The target was a YD repeat-containing protein from Pseudomonadota.

Target sequence: MAEEPSGTCRYFVTYSGVKLPLRLLNELDASQLENRNTYFRGYFDDQDHLVKLQKIVYSEIEMEHRYTYQSDGRLKHAEIIDAEGEVTAMAFD

Starting nanobody, numbered sequentially along the chain: QVQLQESGGGLVQPGGSLRLSCAASGSISSMDALGWYRQDPGKGRELVALILGEDITGYAGSVKGRFTISRDNAKNTVYLEMSSLKPEDTAVYYCNAGREVSPTHKEYFWGQGTQVTVSS

Backbone model:
């Protein structure tokens, strides 16, 4: 059974950056989601590292990234999951 | 504005090696990410290897230990050294570069691709 990441689920308008991990921008509260068809959902661990992001388009997950980190905060692994569910796993350092 | 052109593809036997080059028409030292992708007909592009910032490299698990990404900033060229090639590495390989112009404006540049065919 896949484990749900611990920490906080937060919502955002978009992201910034071309490097991994992506940075989510323009945080939304729950009332701001009501009429949005496109937004980002981010899960953060206890150290405020982004561990999962999902692009939501018309209630479907269009893109998902999963990140794990070294103890010093550097990116260790990334999984990139496209709309068809195809996974690319990347290892860094 | 930056043009990318791949070269070095070809036909090679299983177990063989190739070096792909990606020549850029402008500076690659300003890019936040450089990478190689590959694509089978009718499918999306699969990420193969990345350089993040100056020197952090990452590889897809299917190529780690066999492929090496590198760059030469003086020549504005990105390389992919491929060894121990397998038939499943057959694809069109694309060079990609990206930079963040502002928090809400990202630029991505793609080459036209070079064919790699691994076949006996």
């Amino acid at each position: 059974m896949a484990e749900e990441p611990s920490g906080t689920c937060r919502y955002f308008v978009t992201y910034s950056g071309v490097k991994l991990p992506l940075r989510l921008l323009n945080e939304l509260d729950a009332s701001q989601l009501e009429n949005r068809n496109t937004y980002f959902r981010g899960y953060f661990d206890d150290q405020d590292h982004l561990v999962k992001l999902q692009k939501i388009v018309y209630s479907e997950i269009e893109m998902e990234h999963r990140y794990t980190y070294q103890s010093d905060g550097r990116l260790k692994h990334a999984e990139i999951i496209d709309a068809e569910g195809e996974v690319t796993a990347m290892a860094f350092d | 504005q930056v043009q990318l052109q791949e070269s070095g593809g070809g036909l090679v036997q299983p177990g063989g090696s190739l070096r792909l080059s990606c020549a850029a028409s402008g500076s690659i030292s300003s890019m936040d990410a450089l990478g190689w992708y590959r694509q089978d007909p009718g499918k999306g592009r699969e990420l193969v290897a990345l350089i993040l910032g100056e020197d952090i490299t990452g590889y897809a698990g299917s190529v780690k230990g066999r492929f090496t990404i590198s760059r030469d900033n003086a020549k504005n060229t990105v390389y992919l050294e491929m060894s121990s090639l397998k038939p499943e590495d057959t694809a069109v390989y694309y060079c990609n570069a990206g930079r963040e112009v502002s928090p809400t404006h990202k630029e991505y540049f793609w080459g036209q691709g070079t064919q790699v065919t691994v076949s006996s």

All structures and binding outcomes here were computed, with no measured affinities behind them.

With G58W in place, the binder was predicted to bind worse than the starting design, the first incumbent. Gly58, in CDR2, had grazed the target's Met90, Ala91 and Phe92, while its neighbours Thr57 and Tyr59 hydrogen-bonded backbone to backbone with the target's Asp93 and Ala91. The variant could not be placed reliably, perhaps because such close pairing left no room for tryptophan.

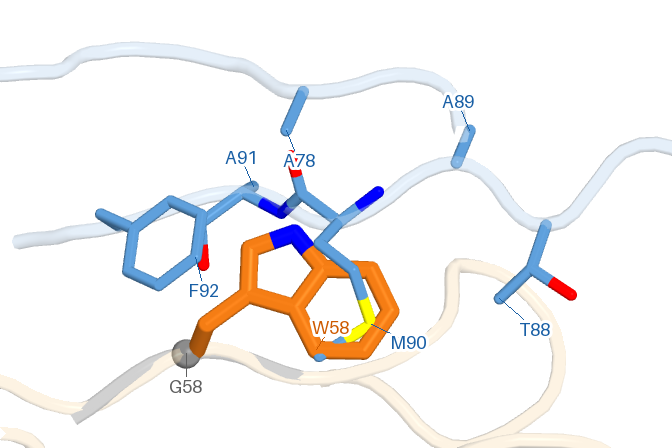
G58W laid onto the earlier pose near target residues Met90, Ala91 and Phe92, with the old side chain gray, the new one orange and the target's residues blue. Dashes in these pictures mark polar contacts in a single prediction; a bond that most other predictions lack is treated as absent in the text.

The next step combined Y59F and Y108G, and the modelled hold was neither appreciably tighter nor looser. Phe59 kept the backbone bond to the target's Ala91, which needs no tyrosine hydroxyl. In CDR3, Gly108 gave up the ring's contact with the target's Val18, while the binder's Lys64 gained a salt bridge to Asp93. Neither swap was kept.

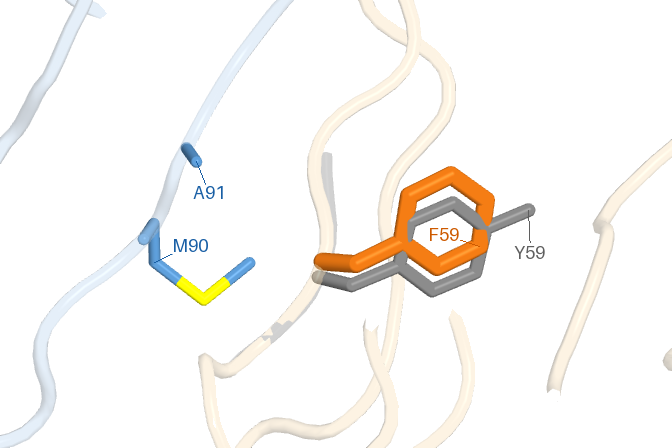
Y59F with the target's Met90 and Ala91.

After G53Q and P103G, the binder was expected to hold on more loosely than the incumbent. Gly53 in CDR2 had only brushed the target's Lys19, and Pro103 in CDR3 its Tyr15, Ser16 and Leu25. No dependable pose emerged. Glycine and proline both influence loop shape, so either swap may have disturbed a loop.

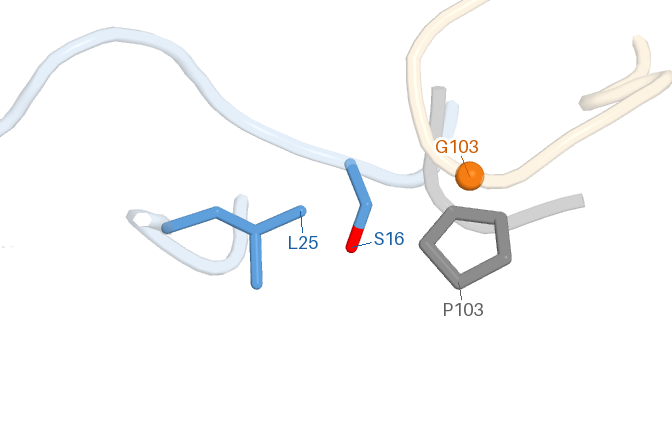
P103G with the target's Ser16 and Leu25.

The Y108V variant outperformed the incumbent in predicted binding and replaced it. Tyr108 had rested against the target's Val18, which the smaller valine scarcely reached. The binder's Asp32 also lost contact with Val18, and its Glu100 with Ser16. These losses did not explain the improvement.

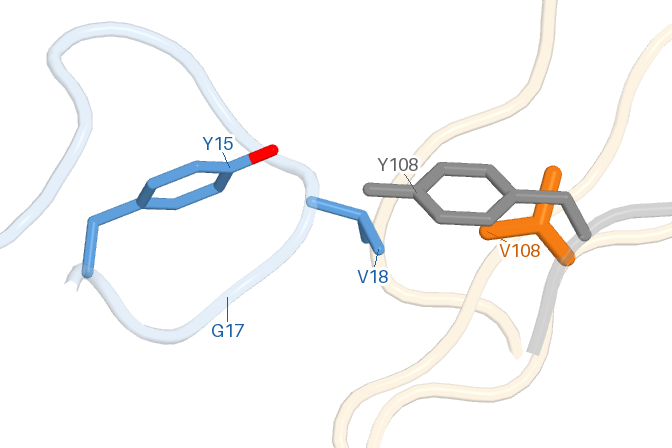
Y108V with the target's Tyr15, Gly17 and Val18.

Carrying D32V and E100S, the binder formed a far weaker predicted interaction. Asp32 in CDR1 had lain against the target's Lys19, while Glu100 in CDR3 had a salt bridge to Arg23 and a hydrogen bond to the Gly17 backbone. The variant had no trustworthy pose. Removing acids that faced a basic patch was a likely cause, though the swaps could not be judged separately.

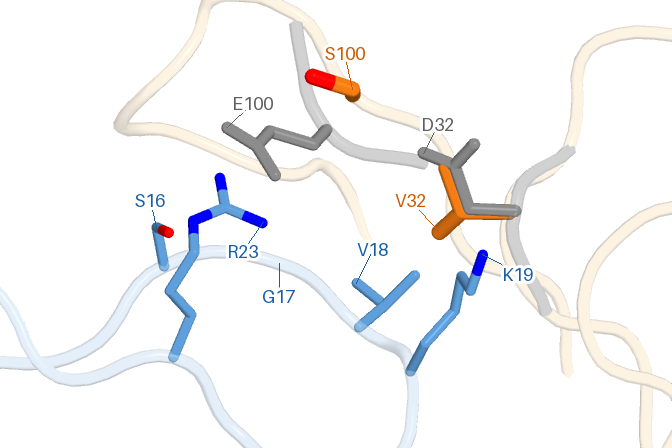
E100S and D32V laid onto the earlier pose near the target's Gly17, Lys19 and Arg23.

When I56N and Y59R were introduced, the modelled complex was tighter, and this became the incumbent. Ile56 had hardly met the target's Phe92, whereas Asn56 nestled against both Phe92 and Arg74. Arg59 kept the backbone pairing with the target's Ala91, added another hydrogen bond to that backbone and formed a salt bridge with Asp93. The binder's Asp55 also paired with Arg74. Better charge matching along CDR2 probably outweighed the packing lost at binder positions 32, 50 and 100.

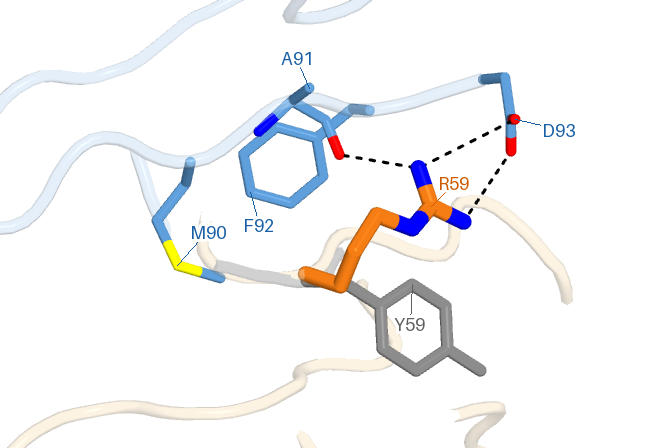
Y59R with the target's Met90, Ala91, Phe92 and Asp93.

With A33F and L52E in place, the binder was predicted to bind worse. In CDR1, Ala33 had touched the target's Val18 and Lys19, but Phe33 met only Val18. In CDR2, Leu52 had lain among the target's Lys19, Leu20, Leu75 and Phe92. Glu52 kept Lys19 and hydrogen-bonded to the Leu20 backbone but left Leu75 and Phe92, and the binder's Asp55 and Asn56 lost Arg74. A carboxylate seemed ill suited to this largely hydrophobic site, although Phe33 may have contributed.

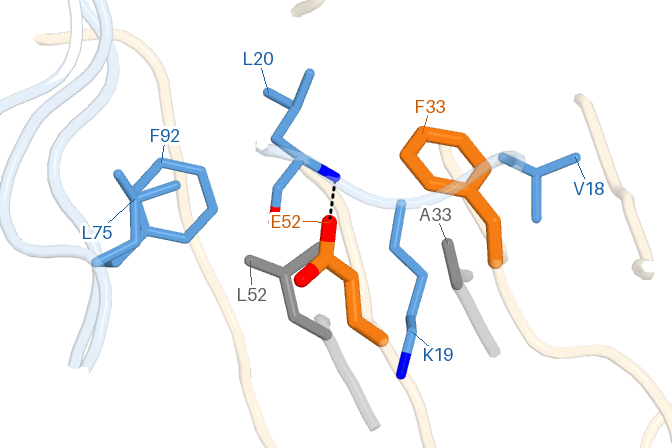
L52E and A33F with the target's Val18, Lys19, Leu20, Leu75 and Phe92.

Next came S102D and K106D in CDR3, which made the predicted hold far tighter and were carried forward. Asp106 retained the lysine's contact with the target's Val18 and added a hydrogen bond to Ser16. Asp102 only skimmed the target's Arg23, as the serine had skimmed Ser16. The binder's Glu100 settled against Val18 and Lys19, and its Asp55 gained a backbone hydrogen bond to Arg74. A more negative loop plausibly suited the target's Lys19 and Arg23, but neither swap could take sole credit.

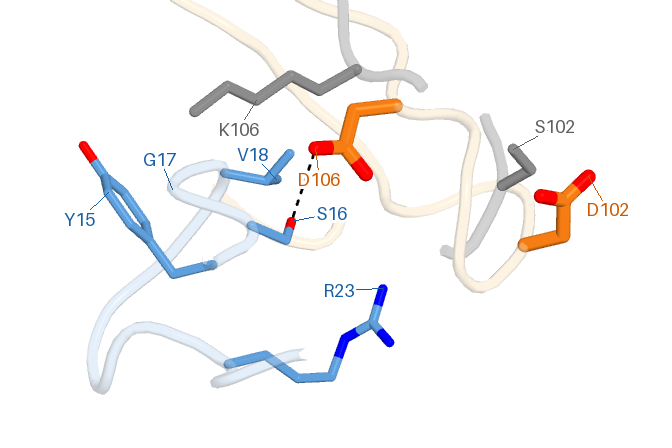
K106D and S102D with the target's Ser16, Val18 and Arg23.

After L52E and R59Y, the binder held on more loosely in the prediction. Glu52 again traded the target's Leu75 and Phe92 for a hydrogen bond to the Leu20 backbone. Tyr59 preserved the backbone pairing with Ala91 but lost arginine's extra hydrogen bond and its salt bridge to Asp93. The binder's Asp55 also let go of Arg74, so both hydrophobic and charged contacts suffered.

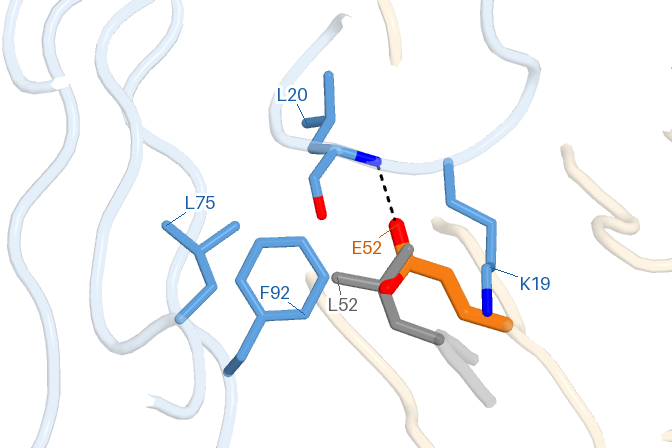
L52E with the target's Lys19, Leu20, Leu75 and Phe92.

The P103M and V108L variant roughly matched the incumbent in computed binding and was not kept. Met103, like the proline, stayed at the fringe of the target's Arg23 and Leu25. Leu108 reached Val18 more fully than valine had, while the binder's Asp55 lost its backbone bond to Arg74. These peripheral CDR3 positions appeared fairly tolerant.

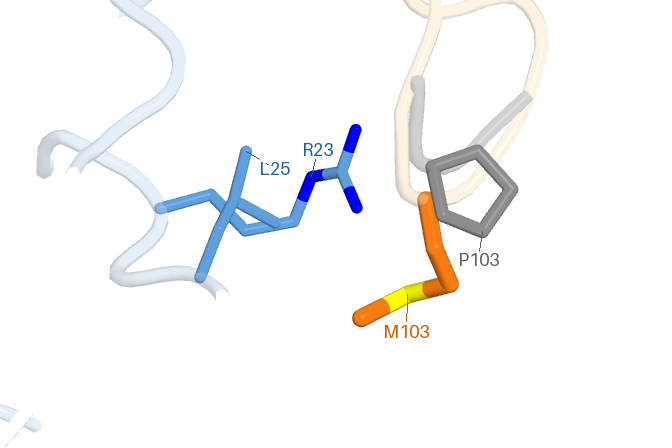
P103M with the target's Arg23 and Leu25.

Carrying R59F and E100S, the binder made a weaker modelled interaction. Phe59 retained only the backbone pairing with the target's Ala91, losing the salt bridge to Asp93. Glu100 had bridged the target's Lys19 and Arg23, hydrogen-bonded to Ser16 and touched Val18, whereas the short, neutral serine managed just a hydrogen bond to Arg23. Lost charge pairing at either site could have accounted for the decline.

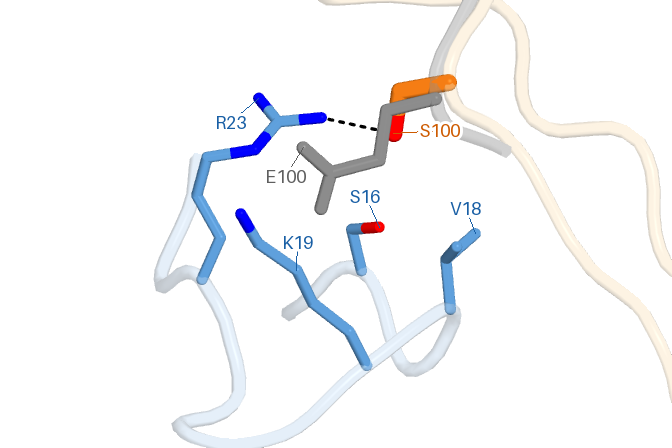
E100S with the target's Ser16, Val18, Lys19 and Arg23.

When A33L was introduced, the predicted complex was far weaker. Leu33 kept alanine's contact with the target's Lys19 and added Val18, and the binder's Leu50 and Leu52 gained packing too. The contacts did not explain the loss. Crowding was possible, but the variant with the larger Phe33 had suffered less against an earlier incumbent, so size alone was an incomplete explanation.

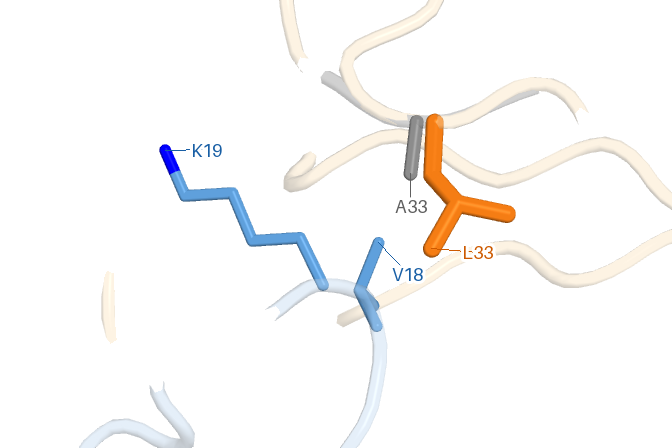
A33L with the target's Val18 and Lys19.

With L52F and D55Q in place, the binder was expected to bind far worse. Phe52 stayed against the target's Lys19 and Phe92 but exchanged Leu75 for Leu20. Neutral Gln55 made no lasting contact, giving up aspartate's salt bridge and backbone bond to the target's Arg74. The binder's Asn56 also came away from Arg74, Leu75 and Phe92, suggesting that this stretch of CDR2 depended on its residues fitting together.

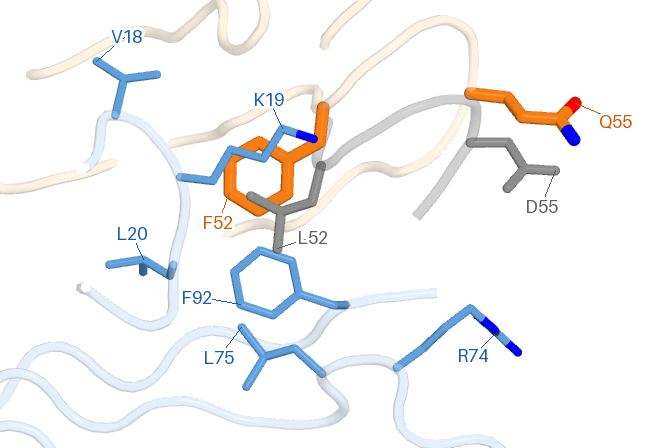
L52F and D55Q with the target's Lys19, Leu20, Arg74, Leu75 and Phe92.

The following step paired R59Y with D106N, and the computed hold was looser. Tyr59 again lacked the salt bridge to the target's Asp93 and the extra bond to Ala91. Asn106 preserved aspartate's contacts with the target's Ser16 and Val18. The direct losses thus pointed to position 59, although removing a negative charge from CDR3 may also have mattered.

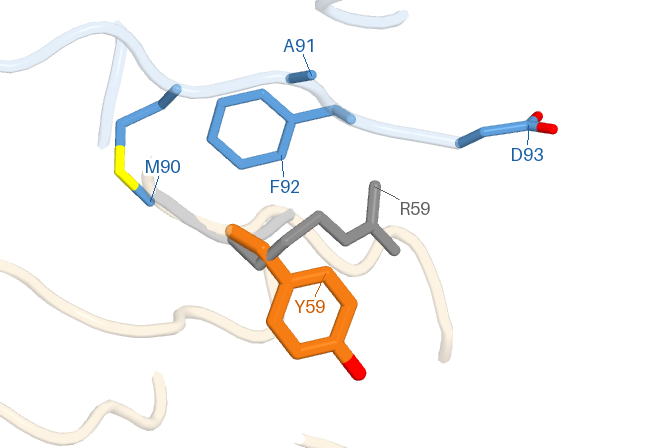
R59Y with the target's Met90, Ala91, Phe92 and Asp93.

After the reversion N56I, the binder was predicted to hold on more loosely. Asn56 had touched the target's Arg74 and Phe92 and hydrogen-bonded to the backbones of Leu75 and Asp93. Isoleucine, with no polar side-chain atoms, kept only Phe92, and the binder's Asp55 lost its bonds to Arg74. This lone swap showed that asparagine mattered in its own right, probably by anchoring the loop.

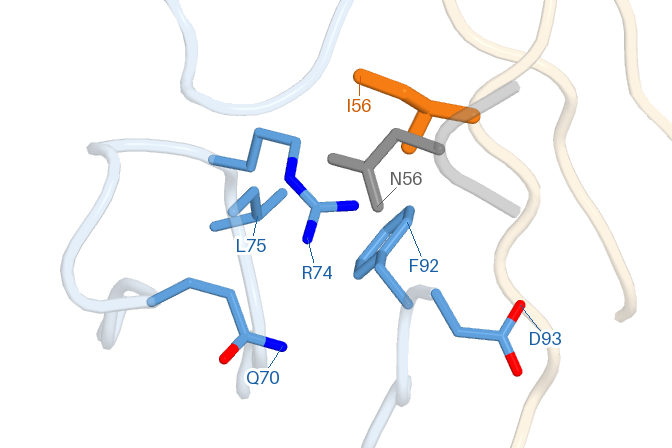
N56I with the target's Arg74, Leu75, Phe92 and Asp93.

The G98K variant fell far below the incumbent in predicted binding. Lys98 in CDR3 pressed against the target's Val18, which glycine had only grazed, but the binder's Glu100 lost its salt bridge to Lys19 and its packing against Lys19 and Arg23. A long, positive side chain may have crowded the loop or weakened its attraction to the basic patch.

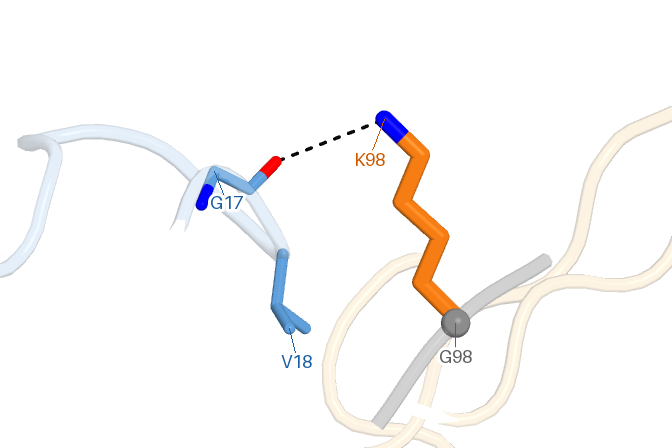
G98K with the target's Gly17 and Val18.

Carrying E100R and D106N, the binder formed a far weaker computed interaction. Arg100 lost glutamate's salt bridges to the target's Lys19 and Arg23 and its hydrogen bond to Ser16, and placed a positive charge close to Arg23. Asn106 again kept its contacts with Ser16 and Val18. Since D106N had also been present in a milder decline, the charge reversal was the likelier main cause.

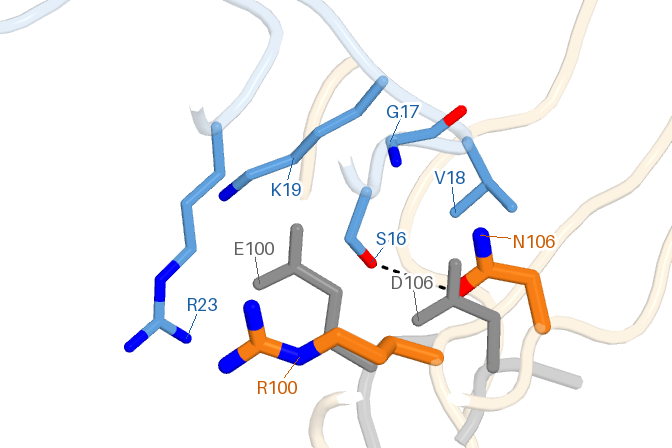
E100R and D106N with the target's Ser16, Val18, Lys19 and Arg23.

When G58A and R99Y were introduced, the modelled complex was far weaker. Gly58 had lightly touched the target's Met90, Ala91 and Phe92, and Arg99 in CDR3 had brushed Val18. The variant's placement was uncertain. Even a methyl group may have been too much at position 58, though Tyr99 could equally have been responsible.

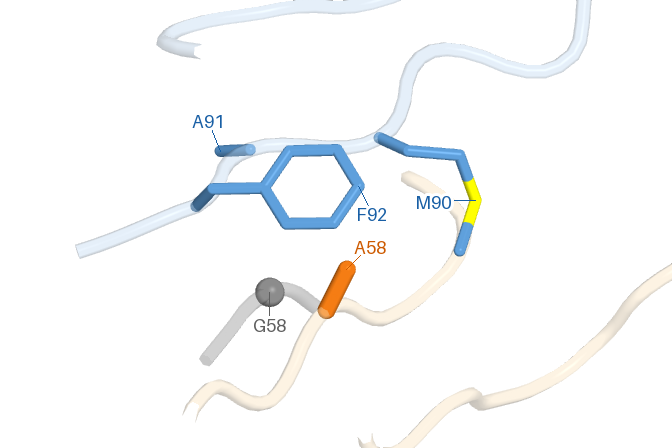
G58A with the target's Met90, Ala91 and Phe92.

With G58V and D102R in place, the binder was predicted to bind far worse, again without a reliable pose. Valine added branched bulk where glycine had skimmed the target's Met90, Ala91 and Phe92, and Arg102 replaced an acid near the target's Arg23. Crowding and repulsion were both plausible. Every variant replacing Gly58 had lost a clear pose, though only tryptophan was tested alone.

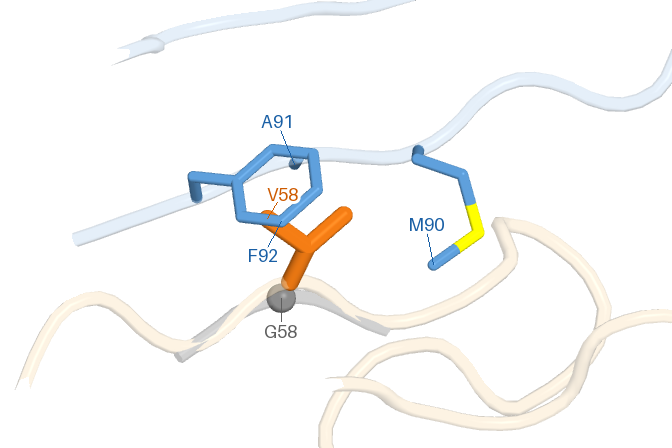
G58V laid onto the earlier pose near the target's Met90, Ala91 and Phe92.

The best design overall carried I56N, Y59R, S102D, K106D and Y108V. It was predicted to bind far better than the start, with a confidently modelled interface.

Final sequence: QVQLQESGGGLVQPGGSLRLSCAASGSISSMDALGWYRQDPGKGRELVALILGEDNTGRAGSVKGRFTISRDNAKNTVYLEMSSLKPEDTAVYYCNAGREVDPTHDEVFWGQGTQVTVSS

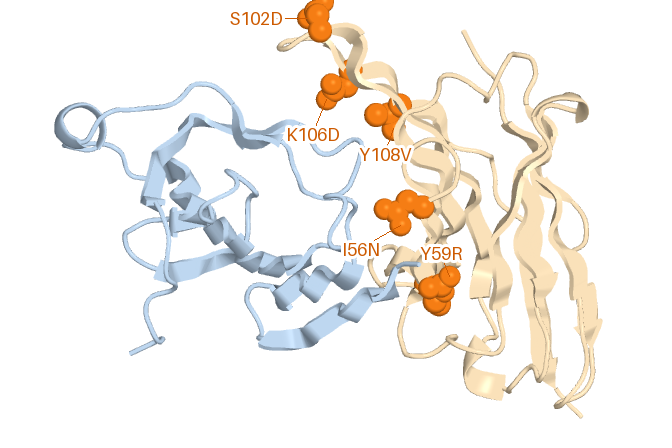
The final complex, with the target pale blue, the binder pale orange and side chains that differ from the start as orange spheres.

The predictions favored a binder that paired its backbone, through positions 57, 59 and 61, with the target's Asp93, Ala91 and Ala89, keeping glycine at 58. Around that pairing, they favored Arg59 facing the target's Asp93, Asp55 facing Arg74, and Asn56 bonding to the target's backbone. The binder's Leu47, Leu50 and Leu52 supplied hydrophobic cover for the target's Met90, Leu20, Leu75 and Phe92.

Opposite the target's Lys19 and Arg23, the predictions favored an acidic CDR3, with Glu100 bridging both, Asp102 nearby and Asp106 bonding to Ser16. Positions 103 and 108 were more forgiving, although valine beat tyrosine at 108. Designs fared worse with replacements for Ala33, Gly58 or Gly98, with glutamate at 52, or with added positive charge near the basic patch, though several of these swaps were tested only in pairs. Extra contact with the target's Val18 was no guarantee of better predicted binding.